User: A loop threonine, just ahead of a helix, marks this site on a competence protein from Kurthia.

The target is: MNLKIMELQHYTVSKDLMLLEPRLWKGQRCTVVHERHRKYVVHASVKRVVSRACALYGTSIQSSTLLSKEITKGTKKLPIGLGAVQPMILIPTASPSNSHTQWVVFDAIQNYTPAIFNECDIQLSNGETHTLNLSYHSLRTQISHAHAIDKYFRTLNFEQLNSMYSPLFYGEVALHMLLPVDQ

The starting minibinder is: SKKTARKATIYALTLVHVTPSHQKTIEILQFQADNTGNPDEKKAYEDAIKMIKKLKKQAEADQ

This is the structural model for those sequences.
């Protein structure tokens, strides 16, 4: 089979994102992006791809991790949420600074089972199977944290936000919360 | 109080996720600090602003 490989300099996250994997590609640290129907090689590290996704939502890995810590009371490898109405929750397999860290979208995980030592097999929303570089038990913990983060953002609403935020900025905040991920 | 400080921290970090930028979060927190009559809340918002300014600088350095 002649595989067509799509290469990008810049990747804008979309609602179809399922998994980000680090890859050495032609001697350079790149990211393999697995979308529901497409696959890309991006000429940027996984950390840079995730950082750019955070920046699109006006945040950063550091800021989003701190909120996740407050929500989950966790300490390491915390998932981060992007957006609020329909959040994209990204689960890291290790520290964001680790060159081997993969990131999987919480909602894209259909099933997960133990693999060989310190690895876990996942089935993604498009039926593909992939291996993550963390144990089954570690992934189970991360999924529990992702559930808590997901619930936190999905229970925010205009009444709750109005009591938390200034009425002067109410309209701008509400509009930003509706930014489409696939843009 | 510690409860007030924690509430302000969570509020500030939530604002980062629901506003277009760290700078907008700072503006909202400053408005809250200027309009509260509660000295504990004012201090908590001011401390949260310092935290968000540091996060903003770190985010800019990663670019």
């Amino acid at each position: 089979m002649n595989l067509k490989i799509m290469e990008l300099q810049h990747y804008t996250v979309s609602k179809d994102l399922m998994l980000l994997e680090p890859r050495l590609w032609k001697g350079q640290r790149c990211t393999v992006v697995h979308e529901r129907h497409r696959k890309y090689v991006v000429h940027a590290s996984v950390k840079r791809v995730v950082s750019r996704a955070c920046a699109l939502y006006g945040t950063s890995i550091q800021s989003s991790t701190l909120l996740s810590k407050e929500i989950t009371k966790g300490t390491k490898k915390l998932p981060i949420g992007l957006g609020a109405v329909q959040p994209m929750i990204l689960i890291p397999t290790a520290s964001p600074s680790n060159s081997h860290t993969q990131w999987v979208v919480f909602d894209a995980i259909q099933n997960y089972t133990p693999a060989i030592f310190n690895e876990c097999d996942i089935q993604l929303s498009n039926g593909e199977t992939h291996t993550l570089n963390l144990s089954y038990h570690s992934l189970r913990t991360q999924i529990s944290h992702a559930h808590a983060i997901d619930k936190y953002f999905r229970t925010l609403n205009f009444e709750q936000l109005n009591s938390m935020y200034s009425p002067l900025f109410y309209g701008e905040v509400a509009l930003h919360m509706l930014l489409p991920v696939d843009q | 109080s510690k409860k007030t400080a924690r509430k302000a921290t969570i509020y500030a970090l939530t604002l980062v996720h629901v506003t277009p930028s760290h700078q907008k979060t700072i503006e909202i927190l400053q408005f809250q600090a200027d309009n509260t009559g509660n000295p504990d809340e004012k201090k908590a918002y001011e401390d949260a602003i310092k935290m968000i300014k540091k996060l903003k600088k770190q985010a800019e350095a990663d670019q």

How do they meet?

Reply: All structures and binding changes here are computed, not measured. The binder's first helix lies against target Leu66, Leu67, Glu70 and Tyr152, with its His17 hydrogen-bonding to target Ser64. The second helix starts beside that threonine, Thr59, and the third reaches target Gln62.

User: The first trial is V18I/K24R/I28M/L55M. Binder Val18 touches target Val173 and Met177, Lys24 and Ile28 share target Phe169, Lys24 pairs with target Glu172, and Leu55 meets target Gln62, Ser63 and Leu66. Is this a stronger or weaker candidate?

Reply: Far weaker, by prediction. No reliable pose emerges, so none of these conservative substitutions can be singled out.

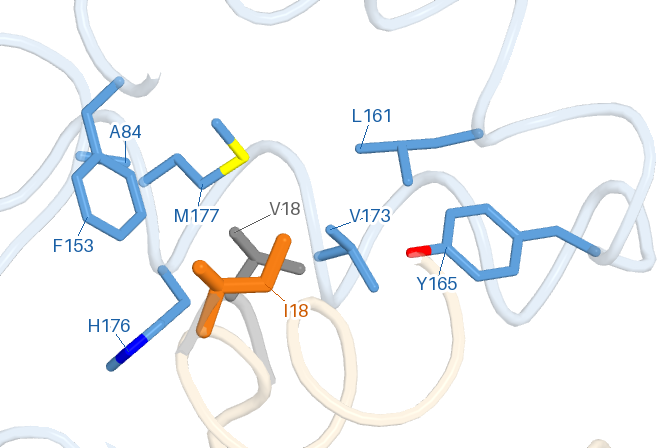
V18I near target Val173 and Met177, with the old side chain gray, the new one orange and target residues blue. These views use one predicted model apiece and draw its polar contacts as dashes; the text follows the consensus of the predictions, so the two can differ.

User: His22, in the binder's second helix, rests on target Thr59 and hydrogen-bonds to Ser63. Should H22T be avoided?

Reply: Yes, predicted binding drops sharply. Threonine makes no lasting contact, probably because it is too short to reach where the ring sits.

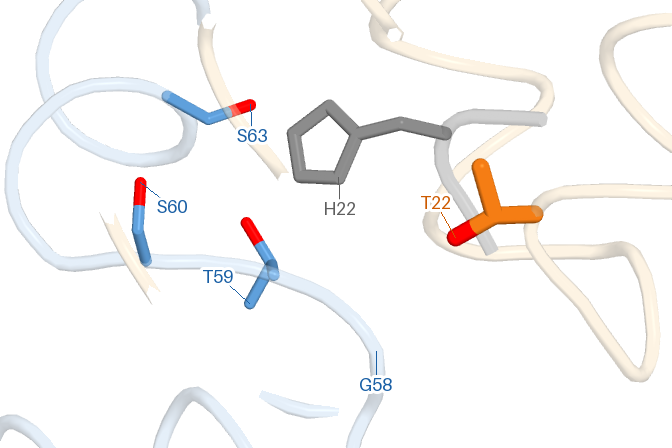
H22T beside target Thr59 and Ser63.

User: Does H22W, replacing that same histidine, outperform the incumbent?

Reply: Yes, it is predicted to, and it becomes the incumbent. Tryptophan covers target Thr59, Ser60 and Ser63. Its broad ring apparently outweighs losing both the hydrogen bond and binder Tyr11's contact with target Tyr165.

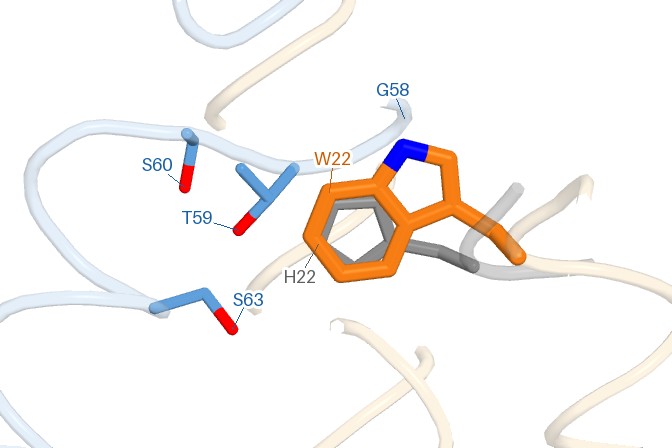
H22W beside target Thr59, Ser60 and Ser63.

User: Binder Ile10 touches target Glu70, Gln58 hydrogen-bonds to target Gln62, and Pro20 and Gln32 have no steady partners. Would I10F/P20L/Q32I/Q58Y be stronger or weaker?

Reply: Weaker, the model suggests. Phe10 reaches target Leu67, Glu70, Ile71 and Tyr152, Leu20 meets target Tyr57, and Ile32 and Tyr58 graze the target. But the binder shifts, losing the Gln62 hydrogen bond and another from its Arg6 to target Glu70's backbone. The added bulk may unseat it.

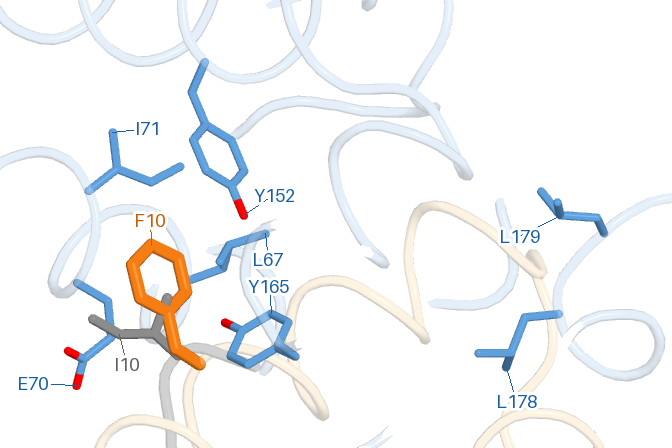
I10F among target Leu67, Glu70, Ile71 and Tyr152.

User: Binder Trp22 covers the target's Thr59 patch, Lys24 now grazes target Tyr165, and Tyr45 and Ile49 lack steady target contacts. Should W22F/K24P/Y45L/I49V be avoided?

Reply: No, it boosts predicted binding, and all four carry forward. Phe22 keeps tryptophan's partners, the other three make no steady contact, and binder Tyr11 regains target Tyr165. Phenylalanine seems sufficient for the patch, though the source of the gain is unclear.

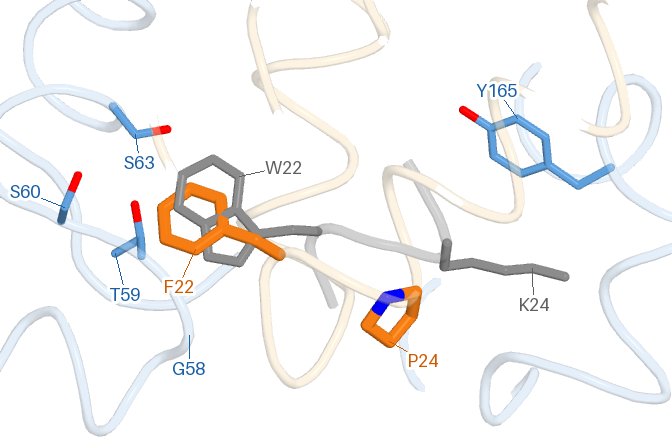
W22F/K24P with target Thr59, Ser60, Ser63 and Tyr165.

User: Pro20, in a binder loop, brushes target Gly58, while Gln58 bonds to target Gln62. Does P20G/Q58N outperform the incumbent?

Reply: Yes, in the prediction, and both are kept. Gly20 skims target Tyr57 and Gly58, and Asn58 preserves the hydrogen bond. The pose shifts, and binder Thr19 leaves target Val173. A more flexible loop or a shorter amide may let the helices settle better.

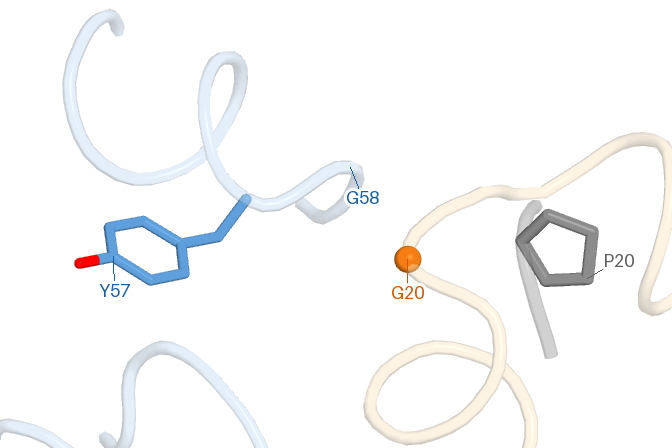
P20G beside target Tyr57 and Gly58.

User: Ala8, in the binder's first helix, has no steady target contact. Would A8G be stronger or weaker?

Reply: Neither; predicted binding seems equivalent, so alanine stays. Glycine finds no partner either.

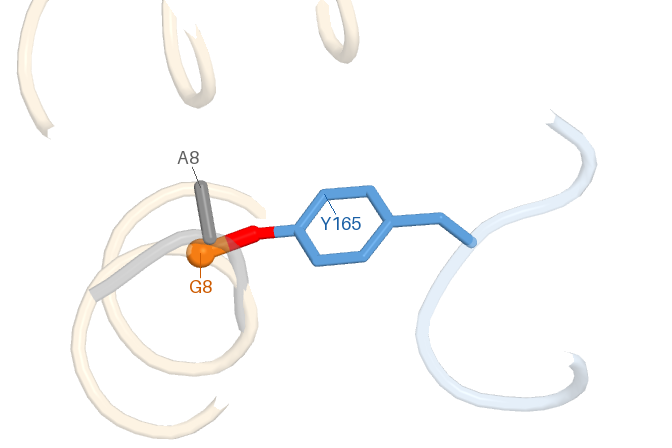
A8G near target Tyr165.

User: Binder Leu15, like Ala8, now lacks a steady partner. Should A8S/L15F be avoided?

Reply: Yes, modelled binding falls steeply. Ser8 brushes target Tyr165 and Phe15 meets target Leu161, but binder Val16 leaves target Thr59 and His17 loses its bond to target Ser64. The new contacts may pull the first helix out of position.

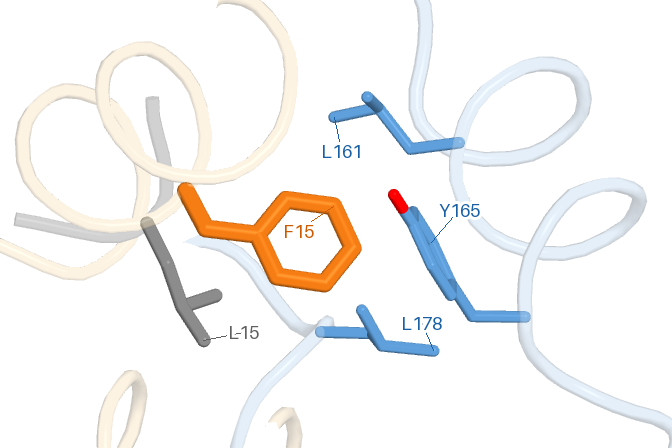
L15F near target Leu161, Tyr165 and Leu178.

User: Binder Val16 leans on target Thr59, while Thr19 holds nothing steadily. Does V16S/T19I outperform the incumbent?

Reply: No, it is predicted to underperform. Neither new residue holds the target, and binder His17 gains packing against target Gly83 and Ala84 but loses the Ser64 bond. Removing valine's nonpolar contact is a plausible cause.

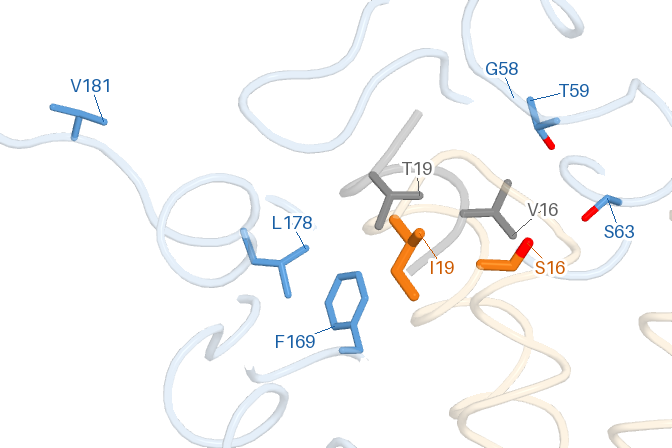
V16S/T19I with target Gly58, Thr59 and Ser63.

User: In the binder's third helix, Leu55 meets target Gln62, Ser63 and Leu66, Asn58 bonds to target Gln62, Asp62 grazes target Arg48, and Leu45 has no target partner. Would L45N/L55M/N58S/D62N be stronger or weaker?

Reply: Much weaker, by prediction, with no dependable pose. Both variants containing L55M end this way, which casts suspicion on it, although a polar residue at 45 could also destabilize the fold.

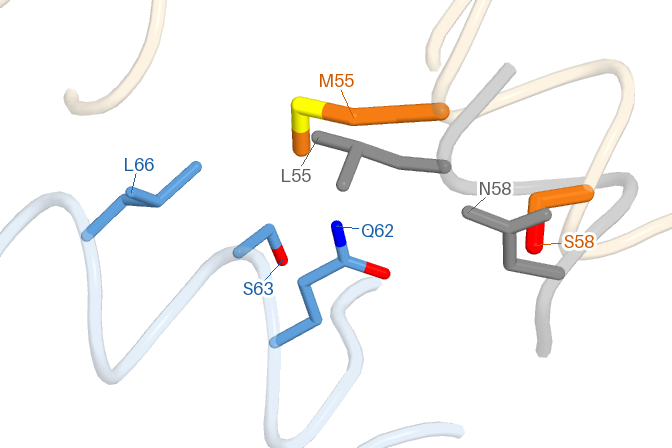
L55M/N58S beside target Gln62, Ser63 and Leu66.

User: Asn35, in the binder's second helix, makes no lasting target contact. Should N35M be avoided?

Reply: Not necessarily; it is computed to be neutral and is not kept. Methionine only brushes target Leu168, probably too lightly to matter.

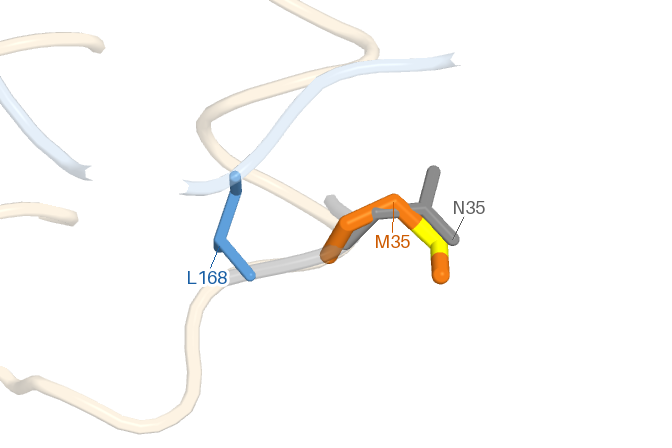
N35M near target Leu168.

User: Binder Leu13 nestles against target Leu66 and Leu67, and Gln32 skims target Ala174. Does L13I/Q32M outperform the incumbent?

Reply: No, its predicted binding is far poorer. Ile13 keeps both partners and Met32 has none, while the pose shifts. Isoleucine's branching near the backbone might alter the fit, but the contacts alone don't explain the drop.

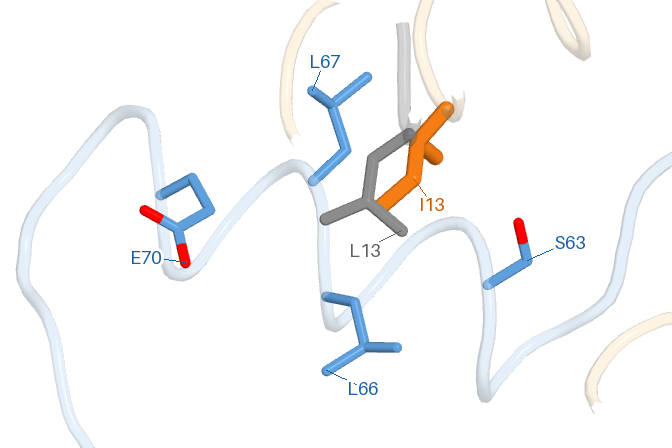
L13I against target Leu66 and Leu67.

User: Binder Val16 and Phe22 share target Thr59, and Phe22 also meets target Ser63. Would V16I/F22L be stronger or weaker?

Reply: Far weaker, the model suggests. Ile16 retains Thr59, but Leu22 merely grazes target Gly58. The binder moves, and its His17 loses the bond to target Ser64. Leucine may be a poor substitute for a flat ring.

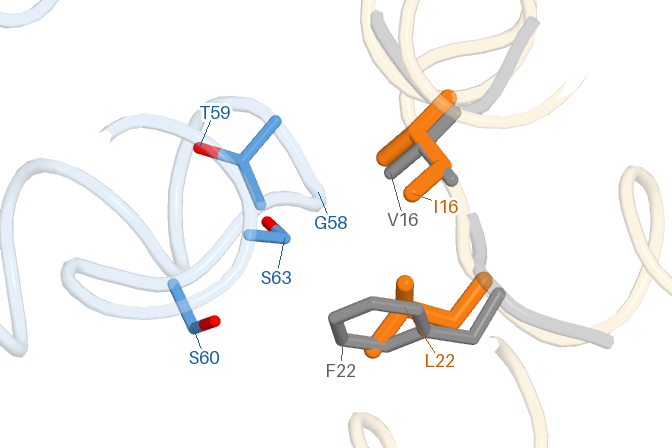
V16I/F22L beside target Gly58, Thr59 and Ser63.

User: Binder Gly20 lightly touches target Tyr57 and Gly58, and its terminal Gln63 brushes target Arg48 and Ala55. Should G20N/Q63L be avoided?

Reply: Not necessarily; the prediction is neutral, and the incumbent stays. Asn20 rests on target Tyr57, while Leu63 meets target Ser51, Arg52 and Ala55 and makes a backbone hydrogen bond to Arg48. Ordering a flexible tail may cost what those contacts earn.

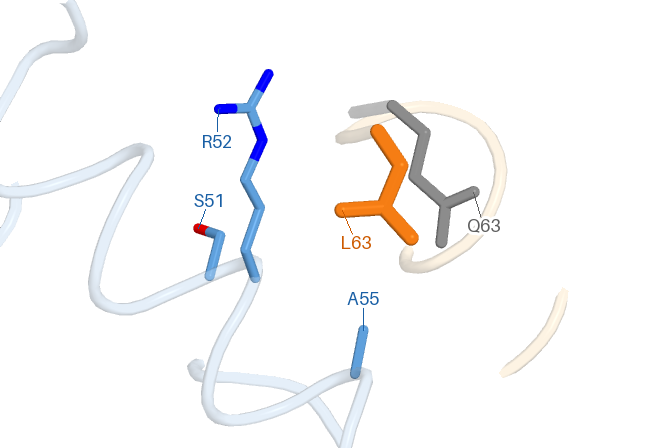
Q63L beside target Ser51, Arg52 and Ala55.

User: L13Q/Q63R replaces the binder leucine on target Leu66 and Leu67, plus that same terminal glutamine. Does it outperform the incumbent?

Reply: No, it is expected to bind far worse, and no trustworthy pose appears. Glutamine probably suits the leucine patch poorly, and arginine might also be repelled by target Arg48.

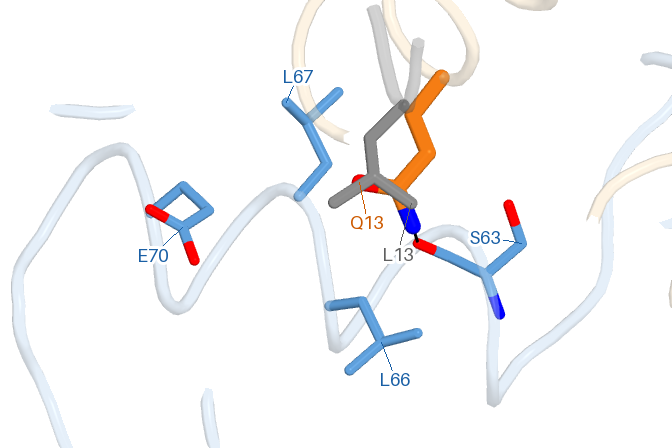
L13Q near target Leu66 and Leu67.

User: With binder Phe22 on target Thr59 and Ser63, and Gln63 skimming target Arg48 and Ala55, would F22H/Q63A be stronger or weaker?

Reply: Much weaker, by prediction. His22 touches Thr59 and hydrogen-bonds to Ser63, Ala63 grazes Arg48, and binder His17 switches its backbone partner from target Gly83 to Gly81. As with H22W, a larger, less polar ring seems worth more than the hydrogen bond, though Q63A may contribute.

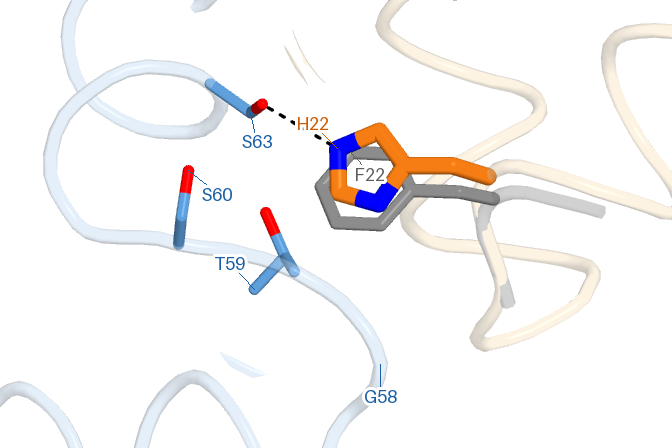
F22H beside target Thr59 and Ser63.

User: Which design comes out best, and what does this target want?

Reply: The best carries P20G/H22F/K24P/Y45L/I49V/Q58N and is predicted to bind far better than the start, with a confidently modelled interface.

Its sequence is: SKKTARKATIYALTLVHVTGSFQPTIEILQFQADNTGNPDEKKALEDAVKMIKKLKKNAEADQ

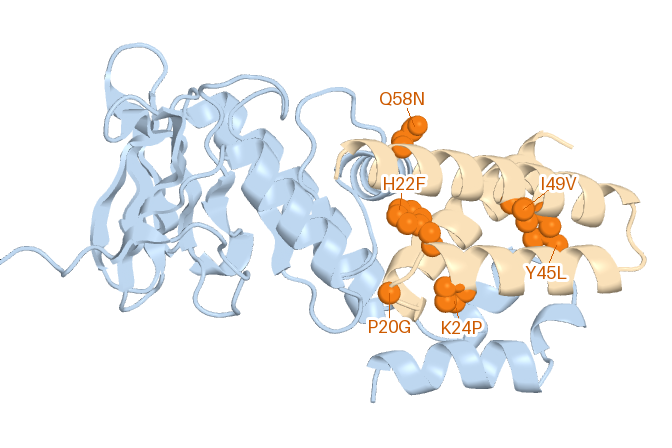
The final complex, with the target pale blue, the binder pale orange and side chains that differ from the start as orange spheres.

The predictions favor phenylalanine or tryptophan at binder position 22, over target Thr59 and Ser63. They also favor keeping nonpolar Val16 on target Thr59, Leu13 on target Leu66 and Leu67, and Leu55 beside target Leu66, along with glycine at 20 and asparagine at 58. Those preferences come from combined substitutions, so they are less certain.

Binder Ile10 and Tyr11 add packing, and polar links complete the modelled interface: binder Arg6 to target Glu70, Thr14 to target Tyr152, Asn58 to target Gln62, and His17 to target Ser64, a bond that several weaker variants lose.

The predictions argue against threonine or histidine at 22, and probably against leucine there or replacing Leu13 or Leu55, even conservatively. Extra contacts at the edge of the site bring no predicted gain, so preserving the central fit comes first.